Side-chain substitutions in a minibinder against an antibiotic biosynthesis monooxygenase

The target was an antibiotic biosynthesis monooxygenase from Actinomycetota.

Target sequence: MNHLRIAKYDVLKGTSKEVAEVAVGPGGILDIYRSMPGFQAYSLLEIDAITVMGITAWETHEEAEAATRAAAEWVATHLEGRIHRTSNEIGDSLFWEGVMSK

Starting binder sequence: SDAEVKAQIKELAESKSPEELIEKLRDKAPDEVLDEFAKILENNGDDVLEAMQAVAESDVPLEEVLEPFNDEVKKVVRRVVVTLAN

Computed backbone of the complex, before any changes:
Amino acid sequence: MNHLRIAKYDVLKGTSKEVAEVAVGPGGILDIYRSMPGFQAYSLLEIDAITVMGITAWETHEEAEAATRAAAEWVATHLEGRIHRTSNEIGDSLFWEGVMSK
Amino acid sequence: SDAEVKAQIKELAESKSPEELIEKLRDKAPDEVLDEFAKILENNGDDVLEAMQAVAESDVPLEEVLEPFNDEVKKVVRRVVVTLAN
């Protein structure tokens, strides 16, 4: 079963693309997620130049909750004042169809 | 400082048009960001100026001032406040 955490952020400094570079770069949240139990997938969506949406998938709901806390800590230490979270949801996948390109 | 940021926001809020507002921000944000602002201002220009005036005049937290405004207005004003604080 897939448990998705979905969070939306306004970009307050720089651009959405620059946020993505930090997220996948050295010390970025991608490496933290990869190290956490139950990690399945991560994508950061460019909604527009100043809006991003993060999507992570986990084996359990509790792991998605842990990811939410890890993301908040990482943002507070690495992106403080640079992004502002406007929503955060955890949902259990009722179904999943298809695959995404890597 | 907070006082300097509020003075600059007040000057932006006195803009006579969306185009004037964008021109005042030309050297403070990437073109990609200003292009997004321009799209938002097409339908939200008066509300953005009203929100900026409210921020300039208020001592309450930013999110409290912005509460009555829609998400697009909030996005622009949040970005402008942070831009001017740096």
């Amino acid at each position: 079963m897939n448990h998705l955490r979905i969070a939306k952020y306004d970009v307050l400094k720089g651009t959405s693309k620059e946020v993505a570079e930090v997220a996948v770069g050295p010390g970025g949240i991608l490496d933290i997620y990869r190290s956490m139990p139950g990690f399945q997938a991560y994508s950061l969506l460019e909604i527009d130049a100043i809006t991003v949406m993060g999507i992570t998938a986990w084996e359990t709901h509790e792991e998605a909750e842990a990811a939410t806390r890890a993301a908040a800590e990482w943002v507070a230490t690495h992106l403080e004042g640079r992004i502002h979270r406007t929503s955060n949801e955890i949902g259990d996948s009722l179904f999943w169809e298809g695959v995404m390109s890597k | 400082s907070d006082a300097e940021v509020k003075a600059q926001i007040k000057e932006l809020a006195e803009s006579k048009s969306p185009e004037e507002l964008i021109e005042k921000l030309r050297d403070k944000a990437p073109d990609e960001v200003l292009d997004e602002f321009a799209k938002i201002l097409e339908n939200n220009g008066d509300d953005v100026l009203e929100a900026m005036q409210a921020v300039a005049e208020s001592d309450v937290p930013l999110e409290e001032v912005l509460e009555p405004f829609n998400d697009e207005v909030k996005k622009v004003v949040r970005r402008v406040v942070v831009t001017l604080a740096n």

All the structures and outcomes described here were computed predictions, and none was measured in an experiment.

The first round tried Glu63Ser in the binder's fourth helix, where the glutamate rested against target His84. The variant ranked about level with the starting design, which remained the incumbent. The serine made no lasting contact with the target, so the touch on His84 probably contributed little.

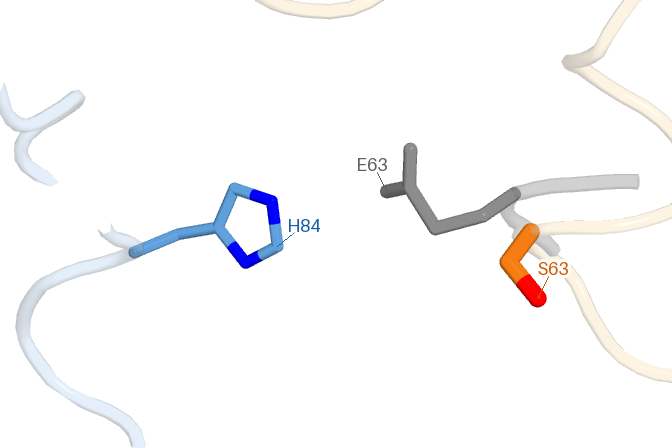
Binder Glu63Ser beside target His84, with the old side chain in gray, the new one in orange and the target residue in blue. Each close-up shows one of several predicted models, with close polar atoms joined by dashes; some don't hold up in repeat predictions, and the text doesn't count them.

Next came Arg79Glu, in the binder's fifth helix. The arginine hydrogen-bonded to the backbone of target Val11, Leu12 and Gly14 and lay against Leu12 and Lys13. The result was a large predicted loss, and the arginine stayed. The variant could not be placed reliably on the target, leaving no new contacts to interpret. A likely reason was that arginine can donate hydrogen bonds to backbone carbonyls, whereas glutamate cannot and would bring a negative charge toward those oxygens.

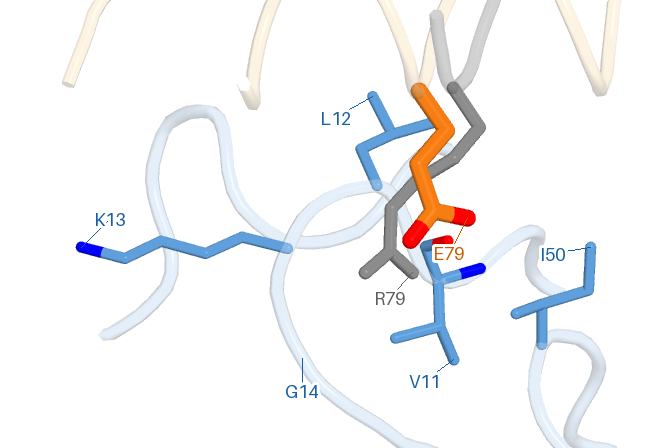
Binder Arg79Glu with target Val11, Leu12, Lys13, Gly14 and Ile50.

Glu36Pro altered a residue in the binder's third helix that leaned on target Asp48 and Ile50, with its negative charge close to that of Asp48. The ranking hardly moved, and the substitution was not kept. Proline touched the same target residues. Removing the like charge might have been expected to help, so either the repulsion was mild or the relief was offset by proline's poor fit to a helix.

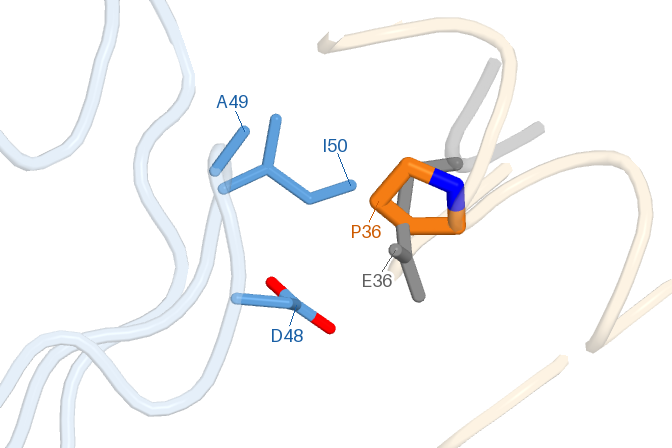
Binder Glu36Pro opposite target Asp48, Ala49 and Ile50.

In the fourth round, Val82Ser replaced a valine in the binder's fifth helix that sat against Leu12 and Lys13 of a target loop. This variant ranked better and became the incumbent. The serine gave up the contact with Lys13 but stayed against Leu12 and formed a hydrogen bond to its backbone. Loops often leave peptide groups unpaired, and a small hydroxyl able to reach one apparently suited this spot better than valine's methyl groups.

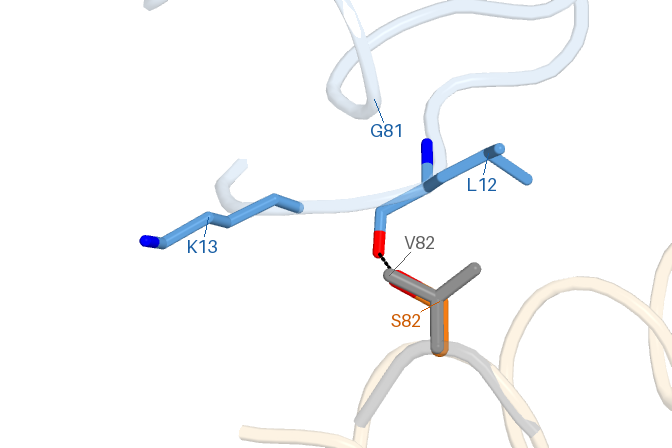
Binder Val82Ser among target Leu12, Lys13 and Gly81.

With Ser82 in place, Phe37Ile was made in the binder's third helix, where the aromatic ring lay on target Ile50. It brought a predicted gain and was carried forward. The isoleucine itself had no persistent contact with the target, although binder Pro30 now met target Thr15. The smaller side chain may have let the helix settle differently, but the contacts alone did not explain the gain.

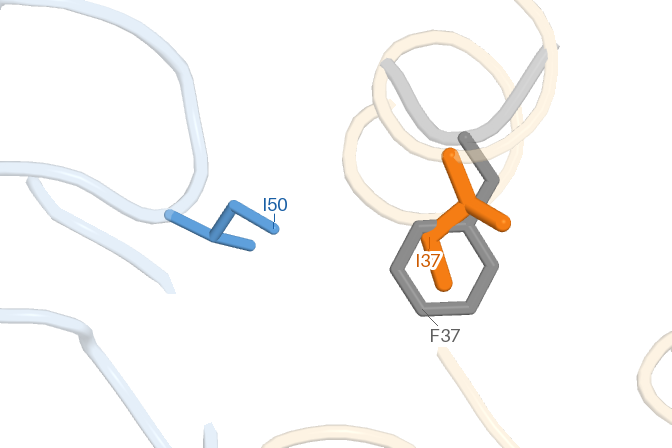
Binder Phe37Ile shown with target Ile50.

Arg78Trp took on a fifth-helix binder arginine that formed a salt bridge with target Asp10 and rested on His84. The variant was expected to be a weaker binder than the incumbent and was set aside. Tryptophan kept neither interaction and only grazed target Leu12. Its large ring seemed to find no surface that could make up for the lost charge pair.

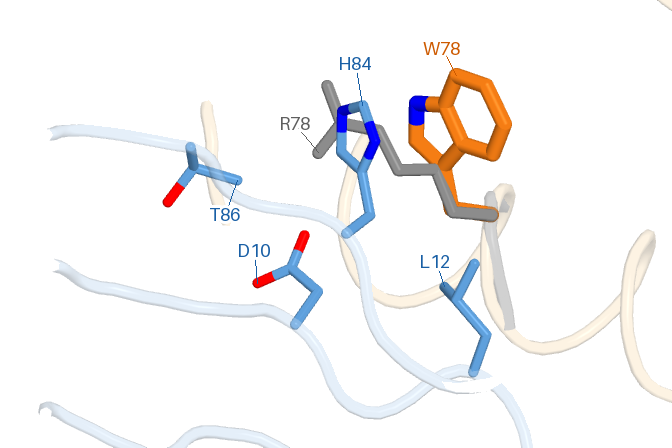
Binder Arg78Trp with target Asp10, Leu12, His84 and Thr86.

One turn back along the same binder helix, Lys75Leu changed a lysine that lay across target Asp10 and Ile50, made a salt bridge with Asp48 and hydrogen-bonded to Thr51. It ranked far worse, and the incumbent stood. Leucine preserved the packing on Asp10 and Ile50 but none of the polar interactions, and the salt bridge from binder Glu32 to target Lys17 also disappeared. This suggested that much of the lysine's value lay in its charged tip, which suited an acidic patch of the target's strands.

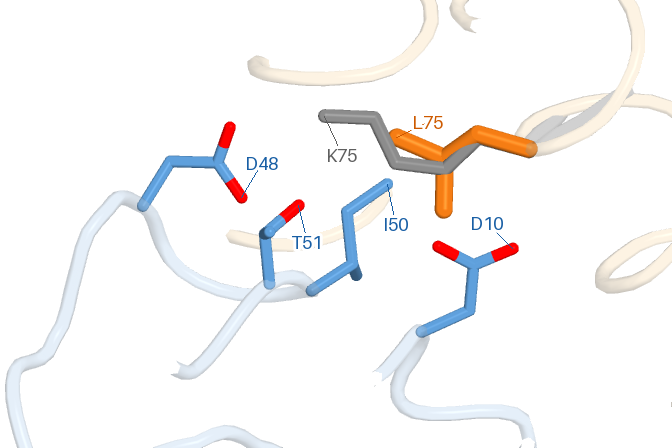
Binder Lys75Leu facing target Asp10, Asp48, Ile50 and Thr51.

The eighth round, Arg79Tyr, returned to the binder arginine that hydrogen-bonded to the backbone of target Val11, Leu12 and Gly14. The prediction was essentially unchanged, so the arginine was retained. Tyrosine kept a hydrogen bond to the Gly14 backbone and spread against target Val11, Leu12, Lys13 and Ile50. Nearby, binder Ser82 and Thr83 gained hydrogen bonds to the backbone of target Gly81 and Leu12, respectively, while binder Glu36 lost touch with Ile50. A positive charge was thus apparently dispensable here. Unlike glutamate, tyrosine offered a hydrogen-bond donor and a broad surface, which together with the neighbors' new bonds may have balanced the losses.

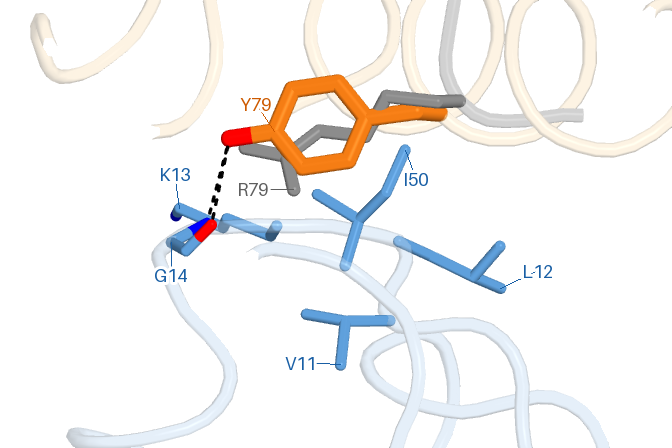
Binder Arg79Tyr alongside target Val11, Leu12, Lys13, Gly14 and Ile50.

Lys75Ala then shortened the binder lysine that reached over target Asp10 and Ile50 to Asp48 and Thr51. The substitution was expected to hurt and was dropped. Alanine made only glancing contact with Asp10 and Ile50, while binder Asn86 made a hydrogen bond to target Lys13 that the incumbent of that round lacked. The missing amino group was again the likely cost. Why alanine lost less ground than leucine was unclear, though the Asn86 bond may have softened the effect.

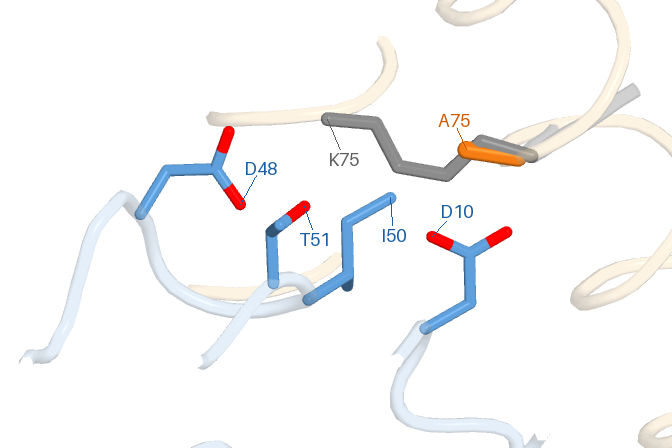
Binder Lys75Ala with target Asp10, Asp48, Ile50 and Thr51.

Glu36Val revisited the binder glutamate that touched target Asp48 and Ile50 and put an acid next to an acid. This variant was expected to be a stronger binder and took over as the incumbent, with Ser82 and Ile37 retained. Valine nestled against target Asp48, Ala49 and Ile50. Elsewhere, binder Asn86 settled against target Lys13, while binder Pro30 left target Thr15 and binder Glu32 lost its salt bridge to target Lys17. Proline had also removed the charge, in an earlier background and without a predicted gain, so valine's advantage probably included its nonpolar fit against Ala49 and Ile50 or its easier accommodation in a helix.

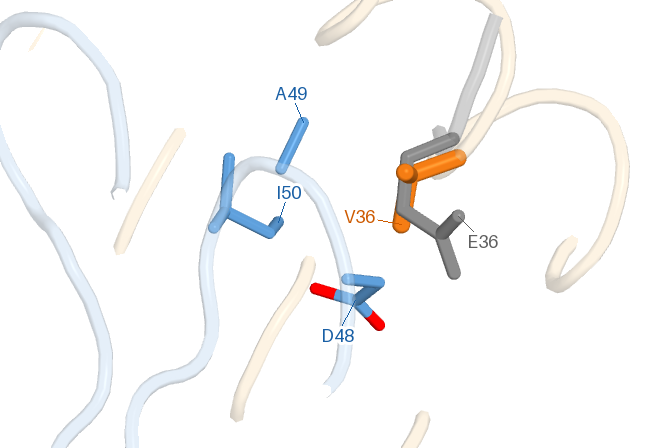
Binder Glu36Val beside target Asp48, Ala49 and Ile50.

Glu63Asn put a neutral amide in place of the binder glutamate next to target His84. There was no appreciable predicted gain or loss, and the incumbent was unchanged. Asparagine just brushed His84. As with serine, loosening this contact made little difference, which pointed to a peripheral role for the position.

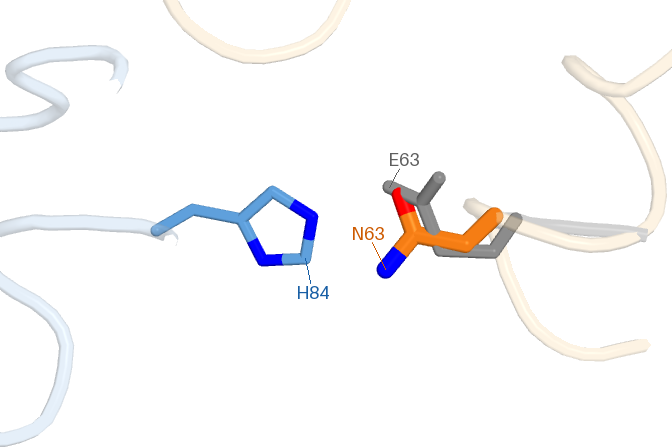
Binder Glu63Asn near target His84.

In the twelfth round, Glu32His changed a third-helix binder residue that lay against target Thr15 and Ala49, close to the like charge of Glu46. The variant ranked worse and was not taken forward. Histidine kept the contact with Thr15, but both it and binder Val36 came away from Ala49. The ring may have disturbed the seating of the helix on that loop, outweighing any relief of charge repulsion.

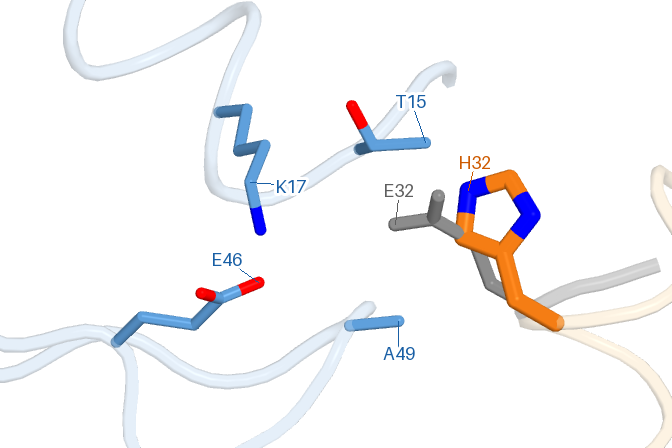
Binder Glu32His among target Thr15, Lys17, Glu46 and Ala49.

Asn86Leu replaced the binder's C-terminal residue, which rested on target Lys13 and hydrogen-bonded to it. It ranked alongside the incumbent, and the asparagine stayed. Leucine lost the hydrogen bond and scarcely reached Lys13. Chain ends and exposed lysines tend to be mobile, so this interaction may have been worth little.

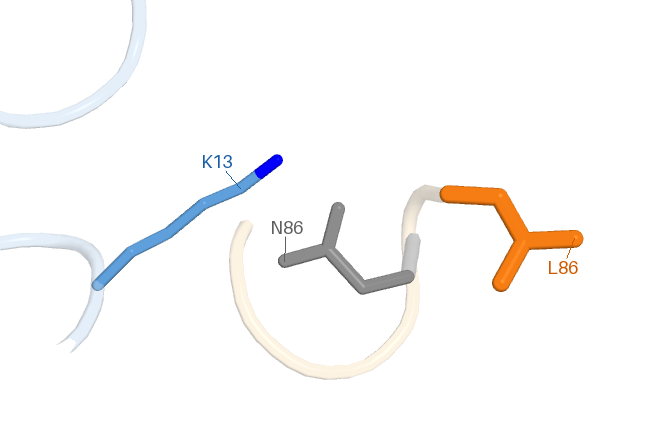
Binder Asn86Leu next to target Lys13.

Glu32Ala trimmed the binder glutamate that touched target Thr15 and Ala49 near Glu46. Its predicted effect was roughly neutral, and it was not adopted. Alanine retained only a faint contact with Ala49, and binder Asn86 no longer lay against target Lys13. Since the glutamate could be removed at little cost, the earlier loss with histidine more likely came from what the ring introduced.

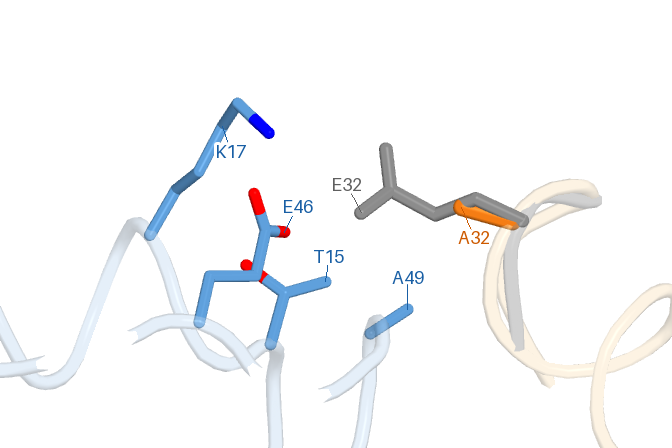
Binder Glu32Ala with target Thr15, Lys17, Glu46 and Ala49.

Lys75Ile exchanged the binder lysine, with its bonds to target Asp48 and Thr51 and its packing against Asp10 and Ile50, for a beta-branched side chain. A large predicted loss followed, and the lysine was kept. Like leucine, isoleucine covered Asp10 and Ile50 but could supply neither the salt bridge nor the hydrogen bond. Binder Asn86 also stopped packing against target Lys13. Both bulky replacements cost more than alanine had, perhaps because they screened polar target groups from water without offering them a partner.

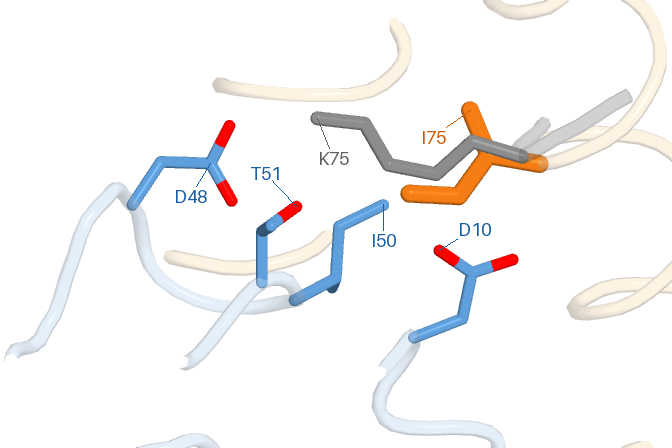
Binder Lys75Ile opposite target Asp10, Asp48, Ile50 and Thr51.

Asn43Asp added a negative charge at a site in the binder's third helix that had no stable contact with the target. The variant ranked much the same, leaving the incumbent in place. The aspartate did not engage the target either, and was presumably too far away for its charge to matter.

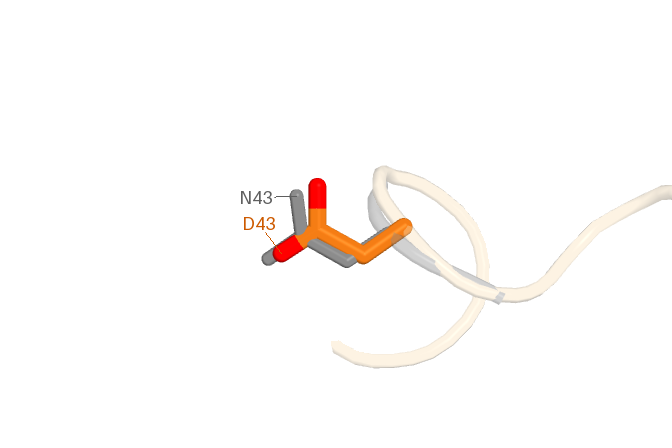
Binder Asn43Asp, with no target residue near enough to be drawn.

The best design overall combined Val82Ser, Phe37Ile and Glu36Val. It ranked far better than the start, and its interface was predicted with confidence.

Final binder sequence: SDAEVKAQIKELAESKSPEELIEKLRDKAPDEVLDVIAKILENNGDDVLEAMQAVAESDVPLEEVLEPFNDEVKKVVRRVVSTLAN

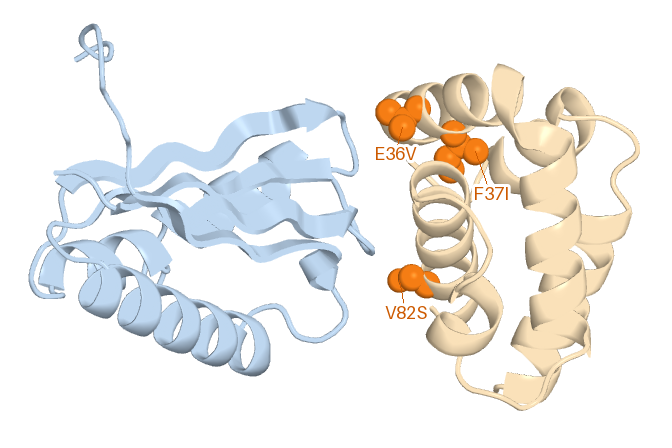
The whole final complex, with the target in pale blue, the binder in pale orange and the side chains that differ from the start as orange spheres.

Taken together, the predictions favored a binder whose fifth helix met the target with polar side chains. Binder Lys75 paired with target Asp48 and Thr51, and binder Arg78 with target Asp10, so long, positively charged residues were preferred at both positions. Binder position 79 was best served by a large hydrogen-bond donor lying along the target backbone from Val11 to Gly14, with arginine and tyrosine about equal. At binder position 82, a small hydroxyl that reached the backbone of target Leu12 ranked above valine.

On the binder's third helix, the predictions favored a compact nonpolar valine at position 36, against target Asp48, Ala49 and Ile50, and isoleucine over phenylalanine at position 37. Binder positions 43, 63 and 86 tolerated the substitutions tried, and position 32 accepted glutamate or alanine. The binder changes expected to hurt were histidine at 32, tryptophan at 78, alanine at 75 and, most severely, an acid at 79 or a bulky hydrophobic residue in place of Lys75.